Editing a nanobody against arsenate reductase

The target is arsenate reductase from Bacillota: MLKVYCYKKCSTCKKAIKWLDNHSIDYKYYEITEERPQEDLFKLWLQDTEKKATYFFNTSGNLYRTMNLKDKLKELSIEEKAKLLADNGMLIKRPLVIKDDGSVLCGFKEEKYKEFL

The starting nanobody, numbered sequentially along its chain, is: QVQLQESGGGSVQAGGSLRLSCVASGSSGILEYMDWYRQAPGKQRELVAGIDKFGGTLYGDFVKGRFTISRDNAKNTVYLQMDSLKPEDTAVYYCAALEKIDEDEPIDYWGHGTQVTVSS

Predicted complex (target, then binder):
């Protein structure tokens, strides 16, 4: 069963949830400001060389901007990036989906979501 | 490529005012936001103010109501009105923007900066 981390007021999240419901996909919903993937999961995902670190970050968000992660992100270790994401739900790019195999998908792309059919 | 041109910097006495402008050109995508950052000598850059594509504003804690960001969409320009300036506001002020061409490829841009000097 998919685990879906979302922010209640996020329009991209609303589109993703509507798509999952319309296709009768089973998932468990988590409110990202209340519950987040643990730091060790982010560390594991960040070690994947296929994805840039910004893949996991809400680069359009207020917290990303106030912390000036534009400058700072590339200077942070994987451990420091993982801690930021685990501690600050508003930094996480959403939707964040954890698949049954433990792999992660950030953002909503219908073409990627079709793998759940 | 987005190009950001700052103007309006200069010298002013403490308690004075300045208005900074940043003009964006060359965008092929949506500018998610345009922000002002500042960097004093020996310090890291810090957010001063920002305005997003929906008009939402954001201020650094040190601003305490002294600065106001605004946007003129017809001119693709953001303004920073800086009132009640303090010597601590002395810094190079940078315009910054985020362009999204698609969800996977956000692009950061920085202007060259404009000097603001506040003398006591």
């Amino acid at each position: 069963m998919l685990k879906v981390y979302c922010y209640k007021k996020c329009s991209t999240c609303k589109k993703a949830i509507k798509w999952l419901d319309n296709h009768s996909i089973d998932y468990k919903y988590y409110e990202i400001t209340e519950e987040r993937p643990q730091e060790d999961l982010f560390k594991l995902w960040l070690q994947d060389t296929e994805k840039k670190a910004t893949y996991f970050f809400n680069t359009s968000g207020n917290l990303y901007r106030t912390m000036n992660l534009k400058d700072k992100l590339k200077e942070l270790s994987i451990e420091e990036k993982a801690k930021l994401l685990a501690d600050n739900g508003m930094l996480i790019k959403r939707p964040l989906v954890i698949k049954d195999d433990g792999s992660v998908l950030c953002g909503f792309k219908e073409e990627k979501y079709k793998e759940f059919l | 490529q987005v190009q950001l041109q700052e103007s309006g910097g200069g010298s002013v006495q403490a308690g004075g005012s300045l208005r900074l402008s940043c003009v964006a050109s060359g965008s092929s995508g949506i500018l998610e936001y345009m922000d002002w950052y500042r960097q004093a000598p020996g310090k890291q850059r810090e957010l001063v103010a920002g305005i997003d594509k929906f008009g939402g504003t954001l201020y650094g804690d040190f601003v305490k109501g002294r600065f106001t960001i605004s946007r003129d969409n017809a001119k693709n320009t953001v303004y920073l009105q800086m009132d009640s300036l303090k010597p601590e506001d002395t810094a190079v002020y940078y315009c910054a923007a985020l362009e999204k061409i698609d969800e996977d490829e956000p692009i950061d841009y920085w202007g060259h900066g404009t000097q603001v000097t506040v003398s006591s």

All structures and binding effects described here are computed, not measured.

Relative to the starting design, Y33F is predicted to bind worse. The binder's Tyr33, in CDR1, hydrogen-bonds to the backbone of the target's Thr59 and lies against Ser60, Arg65 and Lys70. Phenylalanine keeps only the Ser60 and Arg65 contacts, and the binder's Tyr37 also loses its bond to the Arg65 backbone. An aromatic ring here seems to need its hydroxyl to suit the polar surroundings.

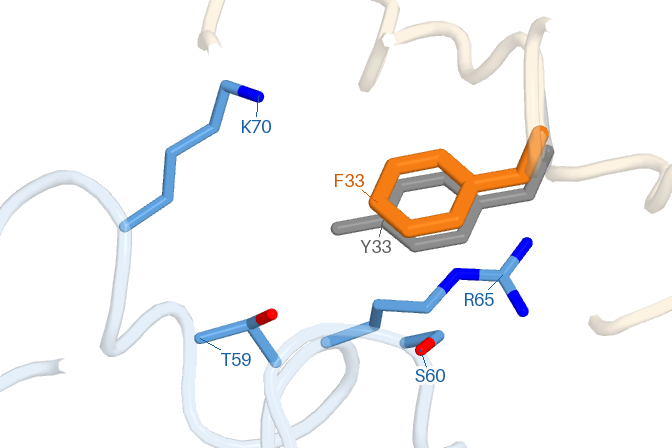
Y33F near the target's Thr59, Ser60, Arg65 and Lys70, with the old side chain gray, the new one orange and target residues blue. Each close-up shows one of several predicted models, with close polar atoms joined by dashes; the description keeps to bonds found in a majority of the models.

The E32H/L58Y/P106T variant is expected to associate far less readily than the current lead, still the starting design. The binder's Leu58, in CDR2, rests on the target's Asn62, Arg65 and Thr66, whereas the other two positions only graze the target. Tyrosine may crowd that patch, but no reliable complex emerges to single out one edit.

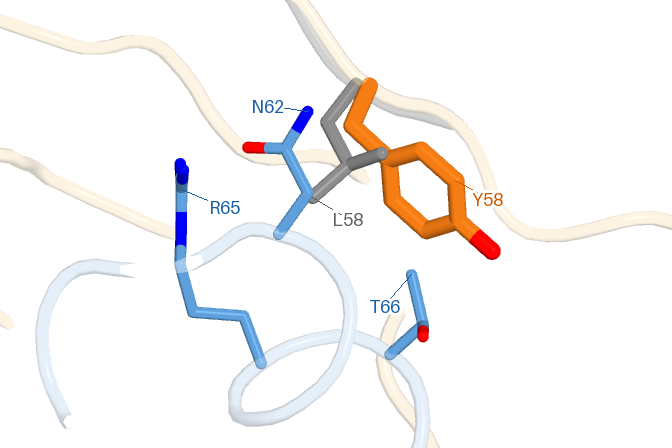
L58Y laid onto the earlier design's pose, beside the target's Asn62, Arg65 and Thr66.

Should the binder carry D52E, its predicted affinity falls. Asp52 of CDR2 sits at the fringe of the target's Arg65, and the glutamate variant cannot be placed with confidence. Since the charge is unchanged, the extra length is the likely difficulty.

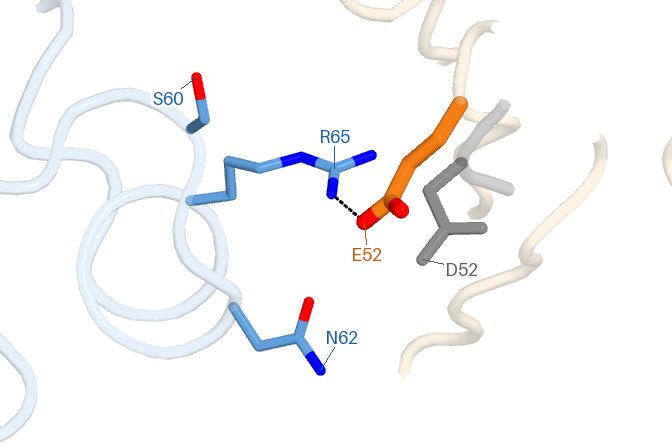
D52E near the target's Ser60, Asn62 and Arg65.

Compared with the current lead, G50K/L98F/P106G is modelled as binding far worse, and its pose is uncertain. Lysine at binder position 50 brings bulk and like charge toward the target's Arg65. Phenylalanine enlarges CDR3's Leu98, which contacts the target's Thr59 and Ser60, and replacing proline with glycine may loosen that loop. Any of these could contribute.

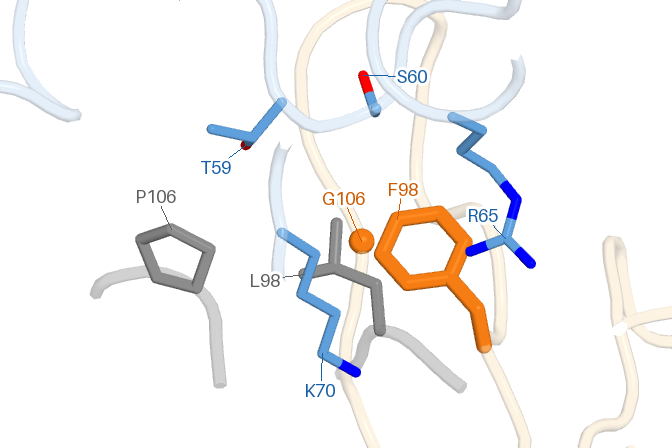
L98F and P106G with the target's Thr59, Ser60, Arg65 and Lys70.

For L58I/A96P/D104I, computed association is much poorer than for the current lead. The edits reshape the side chain against the target's Asn62, Arg65 and Thr66, put a backbone-constraining proline near its Lys70, and remove the salt bridge from CDR3's Asp104 to its Lys109. Without a dependable structure, their effects cannot be separated.

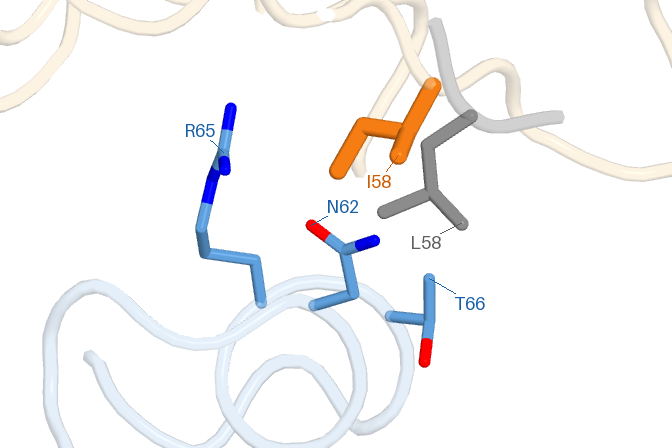
L58I beside the target's Asn62, Arg65 and Thr66.

With I51V/L98F/D104N, predicted affinity drops steeply and no clear binding mode remains. The binder's Ile51 hardly reaches the target's Arg65, but phenylalanine again adds bulk by Thr59 and Ser60. Asparagine keeps the shape of the binder's Asp104 without the charge that pairs with the target's Lys109, a plausible but unisolated cost.

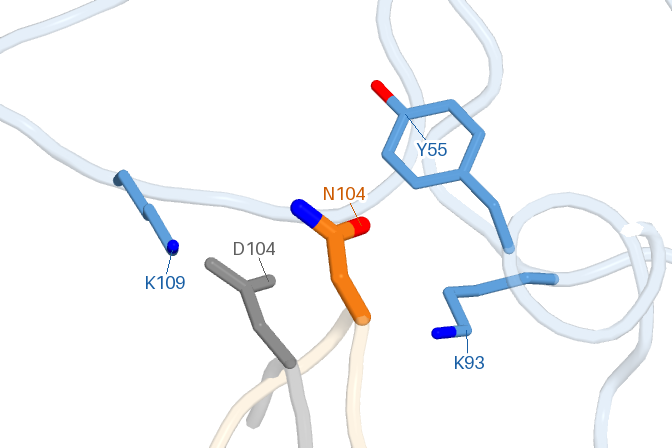
D104N near the target's Tyr55, Lys93 and Lys109.

Relative to the current lead, L98Q is predicted to bind better. Leucine merely leans on the target's Thr59 and Ser60, while glutamine both contacts Thr59 and hydrogen-bonds to it. An amide seems the better match for this hydroxyl-bearing loop. Elsewhere, the binder's Gln44 gains a bond to the target's Lys72, while its Lys100 loses one to Ser60 and its Asp108 loses a salt bridge to Lys70. This variant becomes the current lead.

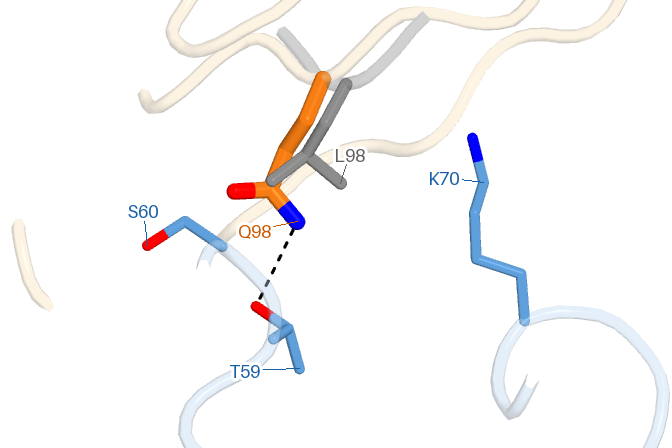
L98Q with the target's Thr59, Ser60 and Lys70.

The D52N/D102S/E105Y variant is expected to associate far less readily than the current lead. The binder's Asp52 is marginal to the interface and Glu105 has no lasting contact, but Asp102 forms a salt bridge with the target's Lys109. Losing that bridge, or three negative charges together, may matter, though the complex is too uncertain to tell.

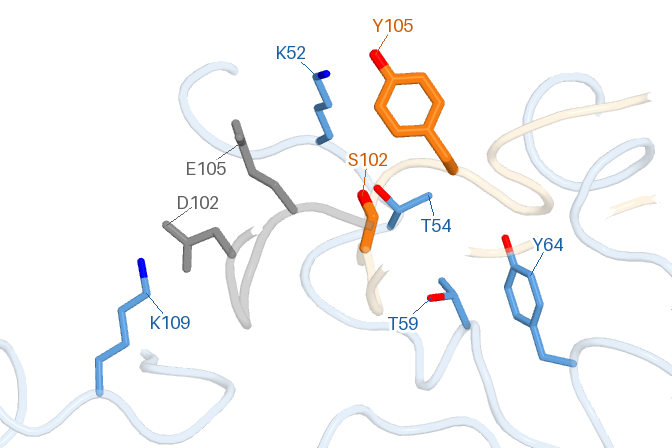
D102S and E105Y laid onto the earlier design's pose, near the target's Lys52, Thr54 and Lys109.

Should the binder carry Y33E, its computed affinity falls sharply. In the current lead, Tyr33 lies against the target's Ser60 and Arg65. Glutamate might seem a natural partner for arginine, yet it yields no credible pose. The site may prefer an uncharged residue, perhaps because the binder's Asp35 already pairs with Arg65.

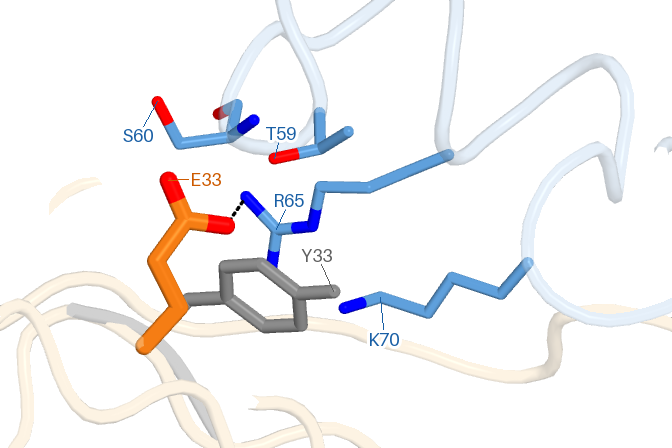
Y33E near the target's Thr59, Ser60, Arg65 and Lys70.

Against the current lead, I51Q/K100Q/D108I is predicted to bind far worse, with no settled pose. The binder's Ile51 and Lys100 only brush the target's Arg65 and Ser60, respectively, while its Asp108 lies against Lys70. Exchanging an acid for a hydrocarbon beside that lysine looks unfavorable, but making position 51 polar could also disturb the nanobody's fold.

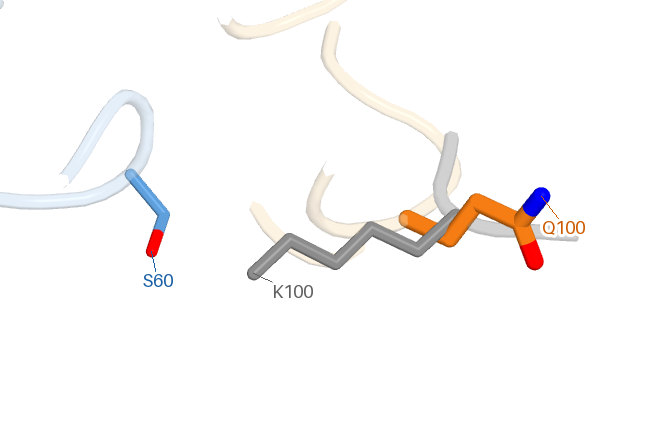
K100Q laid onto the earlier design's pose, by the target's Ser60.

Modelled association of the D108W variant is far weaker than that of the current lead. A large indole replaces the small CDR3 carboxylate beside the target's Lys70, and the binder can no longer be placed reliably. Crowding, loss of the complementary charge, or both may be responsible.

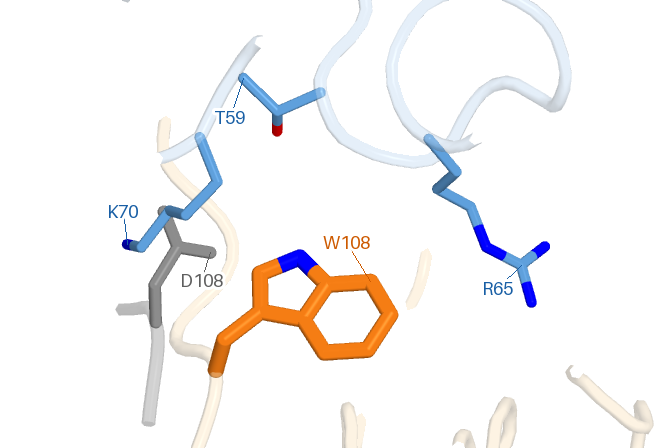
D108W with the target's Thr59, Arg65 and Lys70.

With D35E/I51P/D104G, expected affinity declines steeply. The binder's Asp35 forms a salt bridge with the target's Arg65, and its Asp104 now pairs with both Lys93 and Lys109. The edits lengthen the first acid, remove the second and put a proline at the start of CDR2. No trustworthy complex shows which matters most.

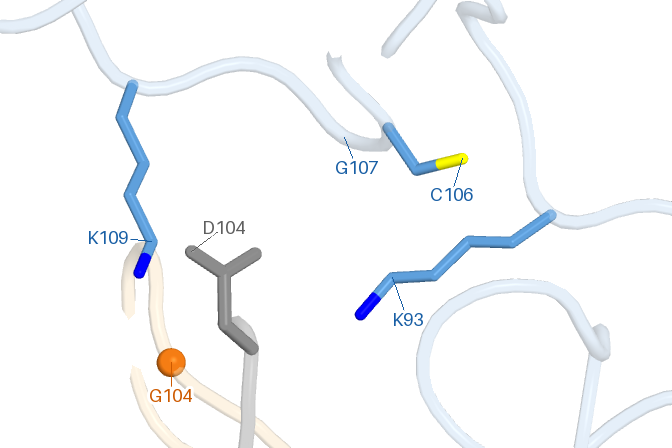
D104G near the target's Lys93, Cys106, Gly107 and Lys109.

Relative to the current lead, E103Q is predicted to bind far worse and gives no convincing pose. The binder's Glu103 hydrogen-bonds to the target's Lys93 through its backbone, which glutamine could equally do, so that contact does not explain the result. One inference is that CDR3's negative charge matters near this lysine-rich surface.

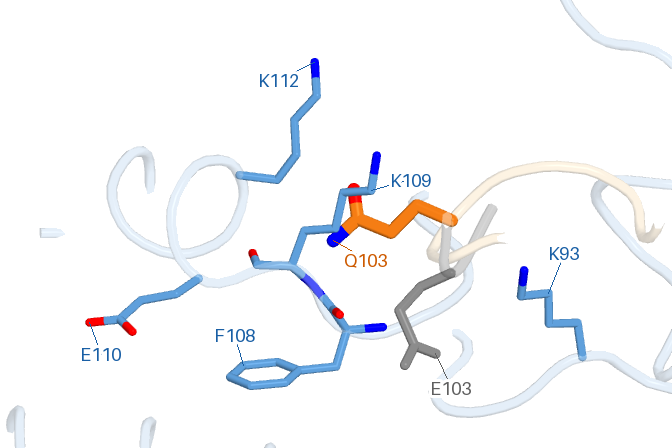
E103Q laid onto the earlier design's pose, near the target's Lys93, Phe108, Lys109 and Glu110.

The E32Q/D52N/F54D variant is expected to associate more readily than the current lead. Where Asp52 only skirted the target's Arg65, Asn52 hydrogen-bonds to both Asn62 and Arg65, plausibly because an amide can donate as well as accept. The binder's Gln32 just reaches Ser60, and position 54 has no steady contact before or after.

Nearby, the binder's Tyr33 gains a bond to the target's Lys70 and its Leu47 settles against Arg65, while Tyr37 trades its Arg65 and Asn68 contacts for Lys70 and Gln44 loses its bond to Lys72. D52N also appeared in an unsuccessful combination, so the credit belongs to the set. All three edits are carried forward.

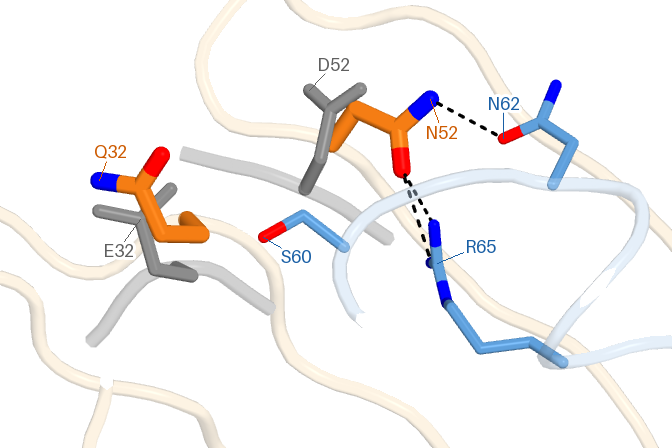
D52N and E32Q with the target's Ser60, Asn62 and Arg65.

Should the binder carry D35Q/N52Q/L58Q, its predicted affinity falls a long way and its pose becomes unclear. The edits neutralize the salt-bridge partner of the target's Arg65, lengthen the amide bonded to Asn62 and Arg65, and replace the leucine resting on Asn62 and Thr66. All disturb the same target helix, and their shares are unknown.

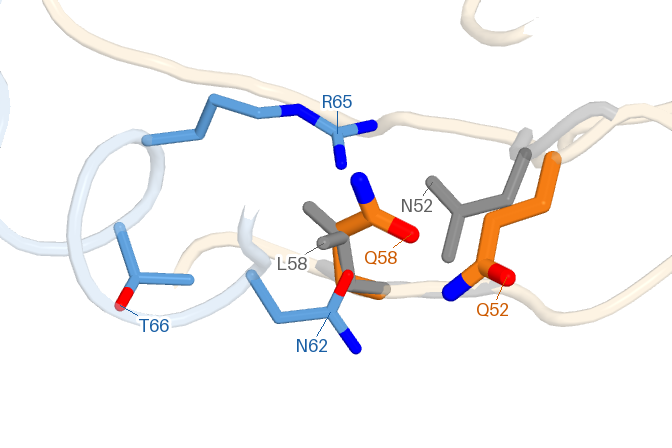
L58Q and N52Q laid onto the earlier design's pose, beside the target's Asn62, Arg65 and Thr66.

Compared with the current lead, Y59K/E103Y/D104G is modelled as binding worse. In the lead, the binder's Glu103 contacts the target's Phe108 and Lys109 and bonds to the Glu110 backbone, whereas tyrosine bonds to Lys15 instead. Glycine forfeits the salt bridge from position 104 to Lys109, and the binder's Gln98 loses a bond to Ser60. The binder's new Lys59 scarcely reaches the target's Thr66, apparently too little to offset these losses.

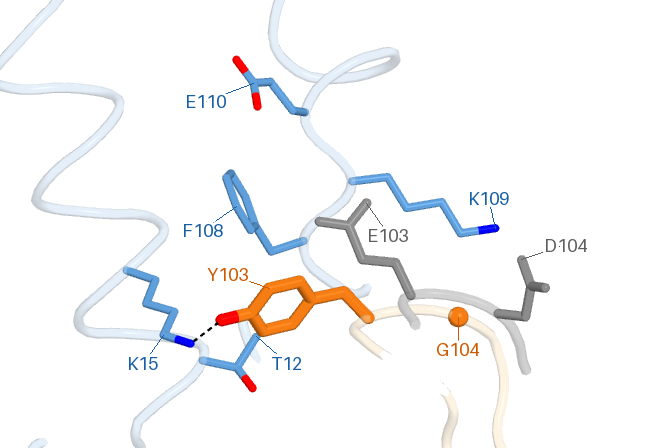
E103Y and D104G near the target's Lys15, Phe108, Lys109 and Glu110.

The G56S variant is expected to associate about as readily as the current lead. Neither glycine nor serine at this CDR2 position makes a lasting contact with the target, which probably explains the indifference. The edit is not kept.

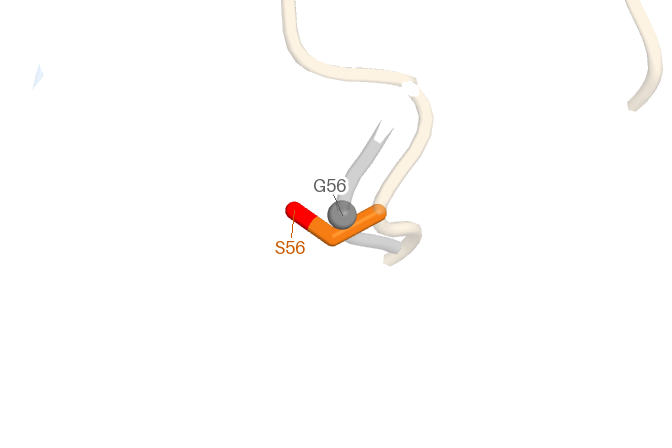
G56S, with no target residue close enough to be drawn.

With Y33T/E105Y/I107E, predicted affinity rises. The binder's Thr33 retains the contacts with the target's Ser60 and Arg65 but gives up tyrosine's bond to Lys70. Glu105 had paired with the target's Lys93, whereas Tyr105 lies against Lys52 and Tyr55 and bonds to the Lys52 backbone. Glu107, like the isoleucine it replaces, makes no steady contact, though it preserves CDR3's net charge.

The binder's Glu103 and Asp104 gain backbone hydrogen bonds with the target's Lys93, and Asp104 meets Tyr55. Lost are the binder's contacts from Asn52 to Asn62, Gln98 to Ser60 and Glu103 to Phe108. A broader CDR3 footprint may explain the gain, but E105Y fared poorly in other company and no edit is isolated. This variant becomes the current lead.

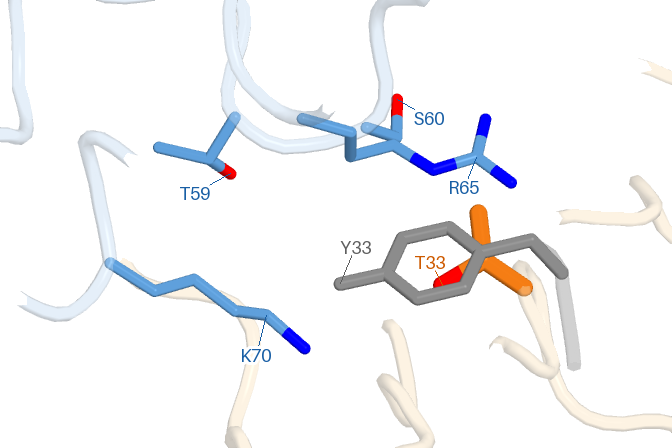
Y33T with the target's Thr59, Ser60, Arg65 and Lys70.

Relative to the current lead, T33Y/Q98L/Y105E is predicted to bind far worse. All three edits restore starting residues. Tyr33 regains its bond to the target's Thr59 backbone, but Leu98 cannot make glutamine's bond to Thr59, and Glu105 loses tyrosine's hold on Lys52 and Tyr55. The binder's Leu47 also leaves Arg65. The recovered bond appears not to compensate, and the lead stands.

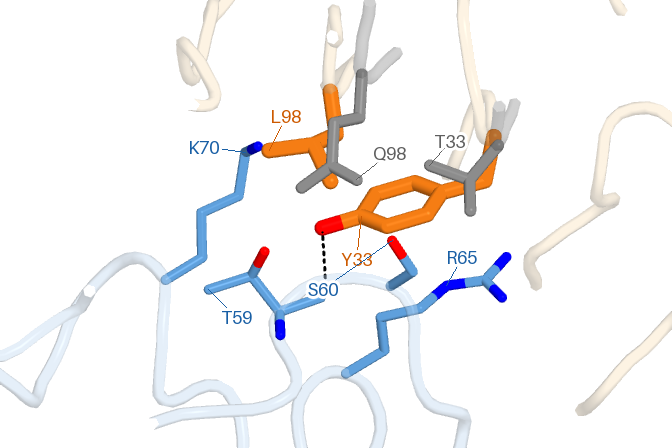
T33Y and Q98L near the target's Thr59, Ser60, Arg65 and Lys70.

The best design overall carries E32Q/Y33T/D52N/F54D/L98Q/E105Y/I107E, has a confidently modelled interface and is predicted to bind far better than the start: QVQLQESGGGSVQAGGSLRLSCVASGSSGILQTMDWYRQAPGKQRELVAGINKDGGTLYGDFVKGRFTISRDNAKNTVYLQMDSLKPEDTAVYYCAAQEKIDEDYPEDYWGHGTQVTVSS

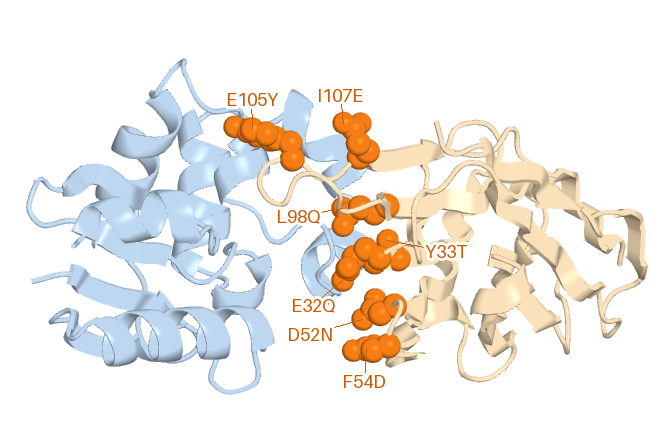
The whole final complex, with the target pale blue, the binder pale orange and side chains that differ from the start as orange spheres.

The predictions favor a binder that meets this target's basic residues with acids and its polar groups with well-fitted hydrogen-bonding side chains. Around the target's Arg65, they favor aspartate at binder position 35, a short amide at 52 and an uncharged, hydroxyl-bearing residue at 33, with leucines at 47 and 58 against the helix. The target's Thr59 and Ser60 suit glutamine at 98, the only gain traced to a single edit. The framework residues Tyr37, Arg45 and Trp110, never varied, cover the target's Asn68, Lys70 and Asp71.

In CDR3, the predictions favor keeping acids at 102, 103 and 104 near the target's Lys93 and Lys109, and aspartate at 108 against Lys70. Tyrosine at 105, accompanied by Thr33 and Glu107, extends the interface to the target's Lys52 and Tyr55. The changes to avoid are phenylalanine or glutamate at 33, a longer side chain at 52, tryptophan at 108 and loss of CDR3's negative charge, even where an acid forms no salt bridge.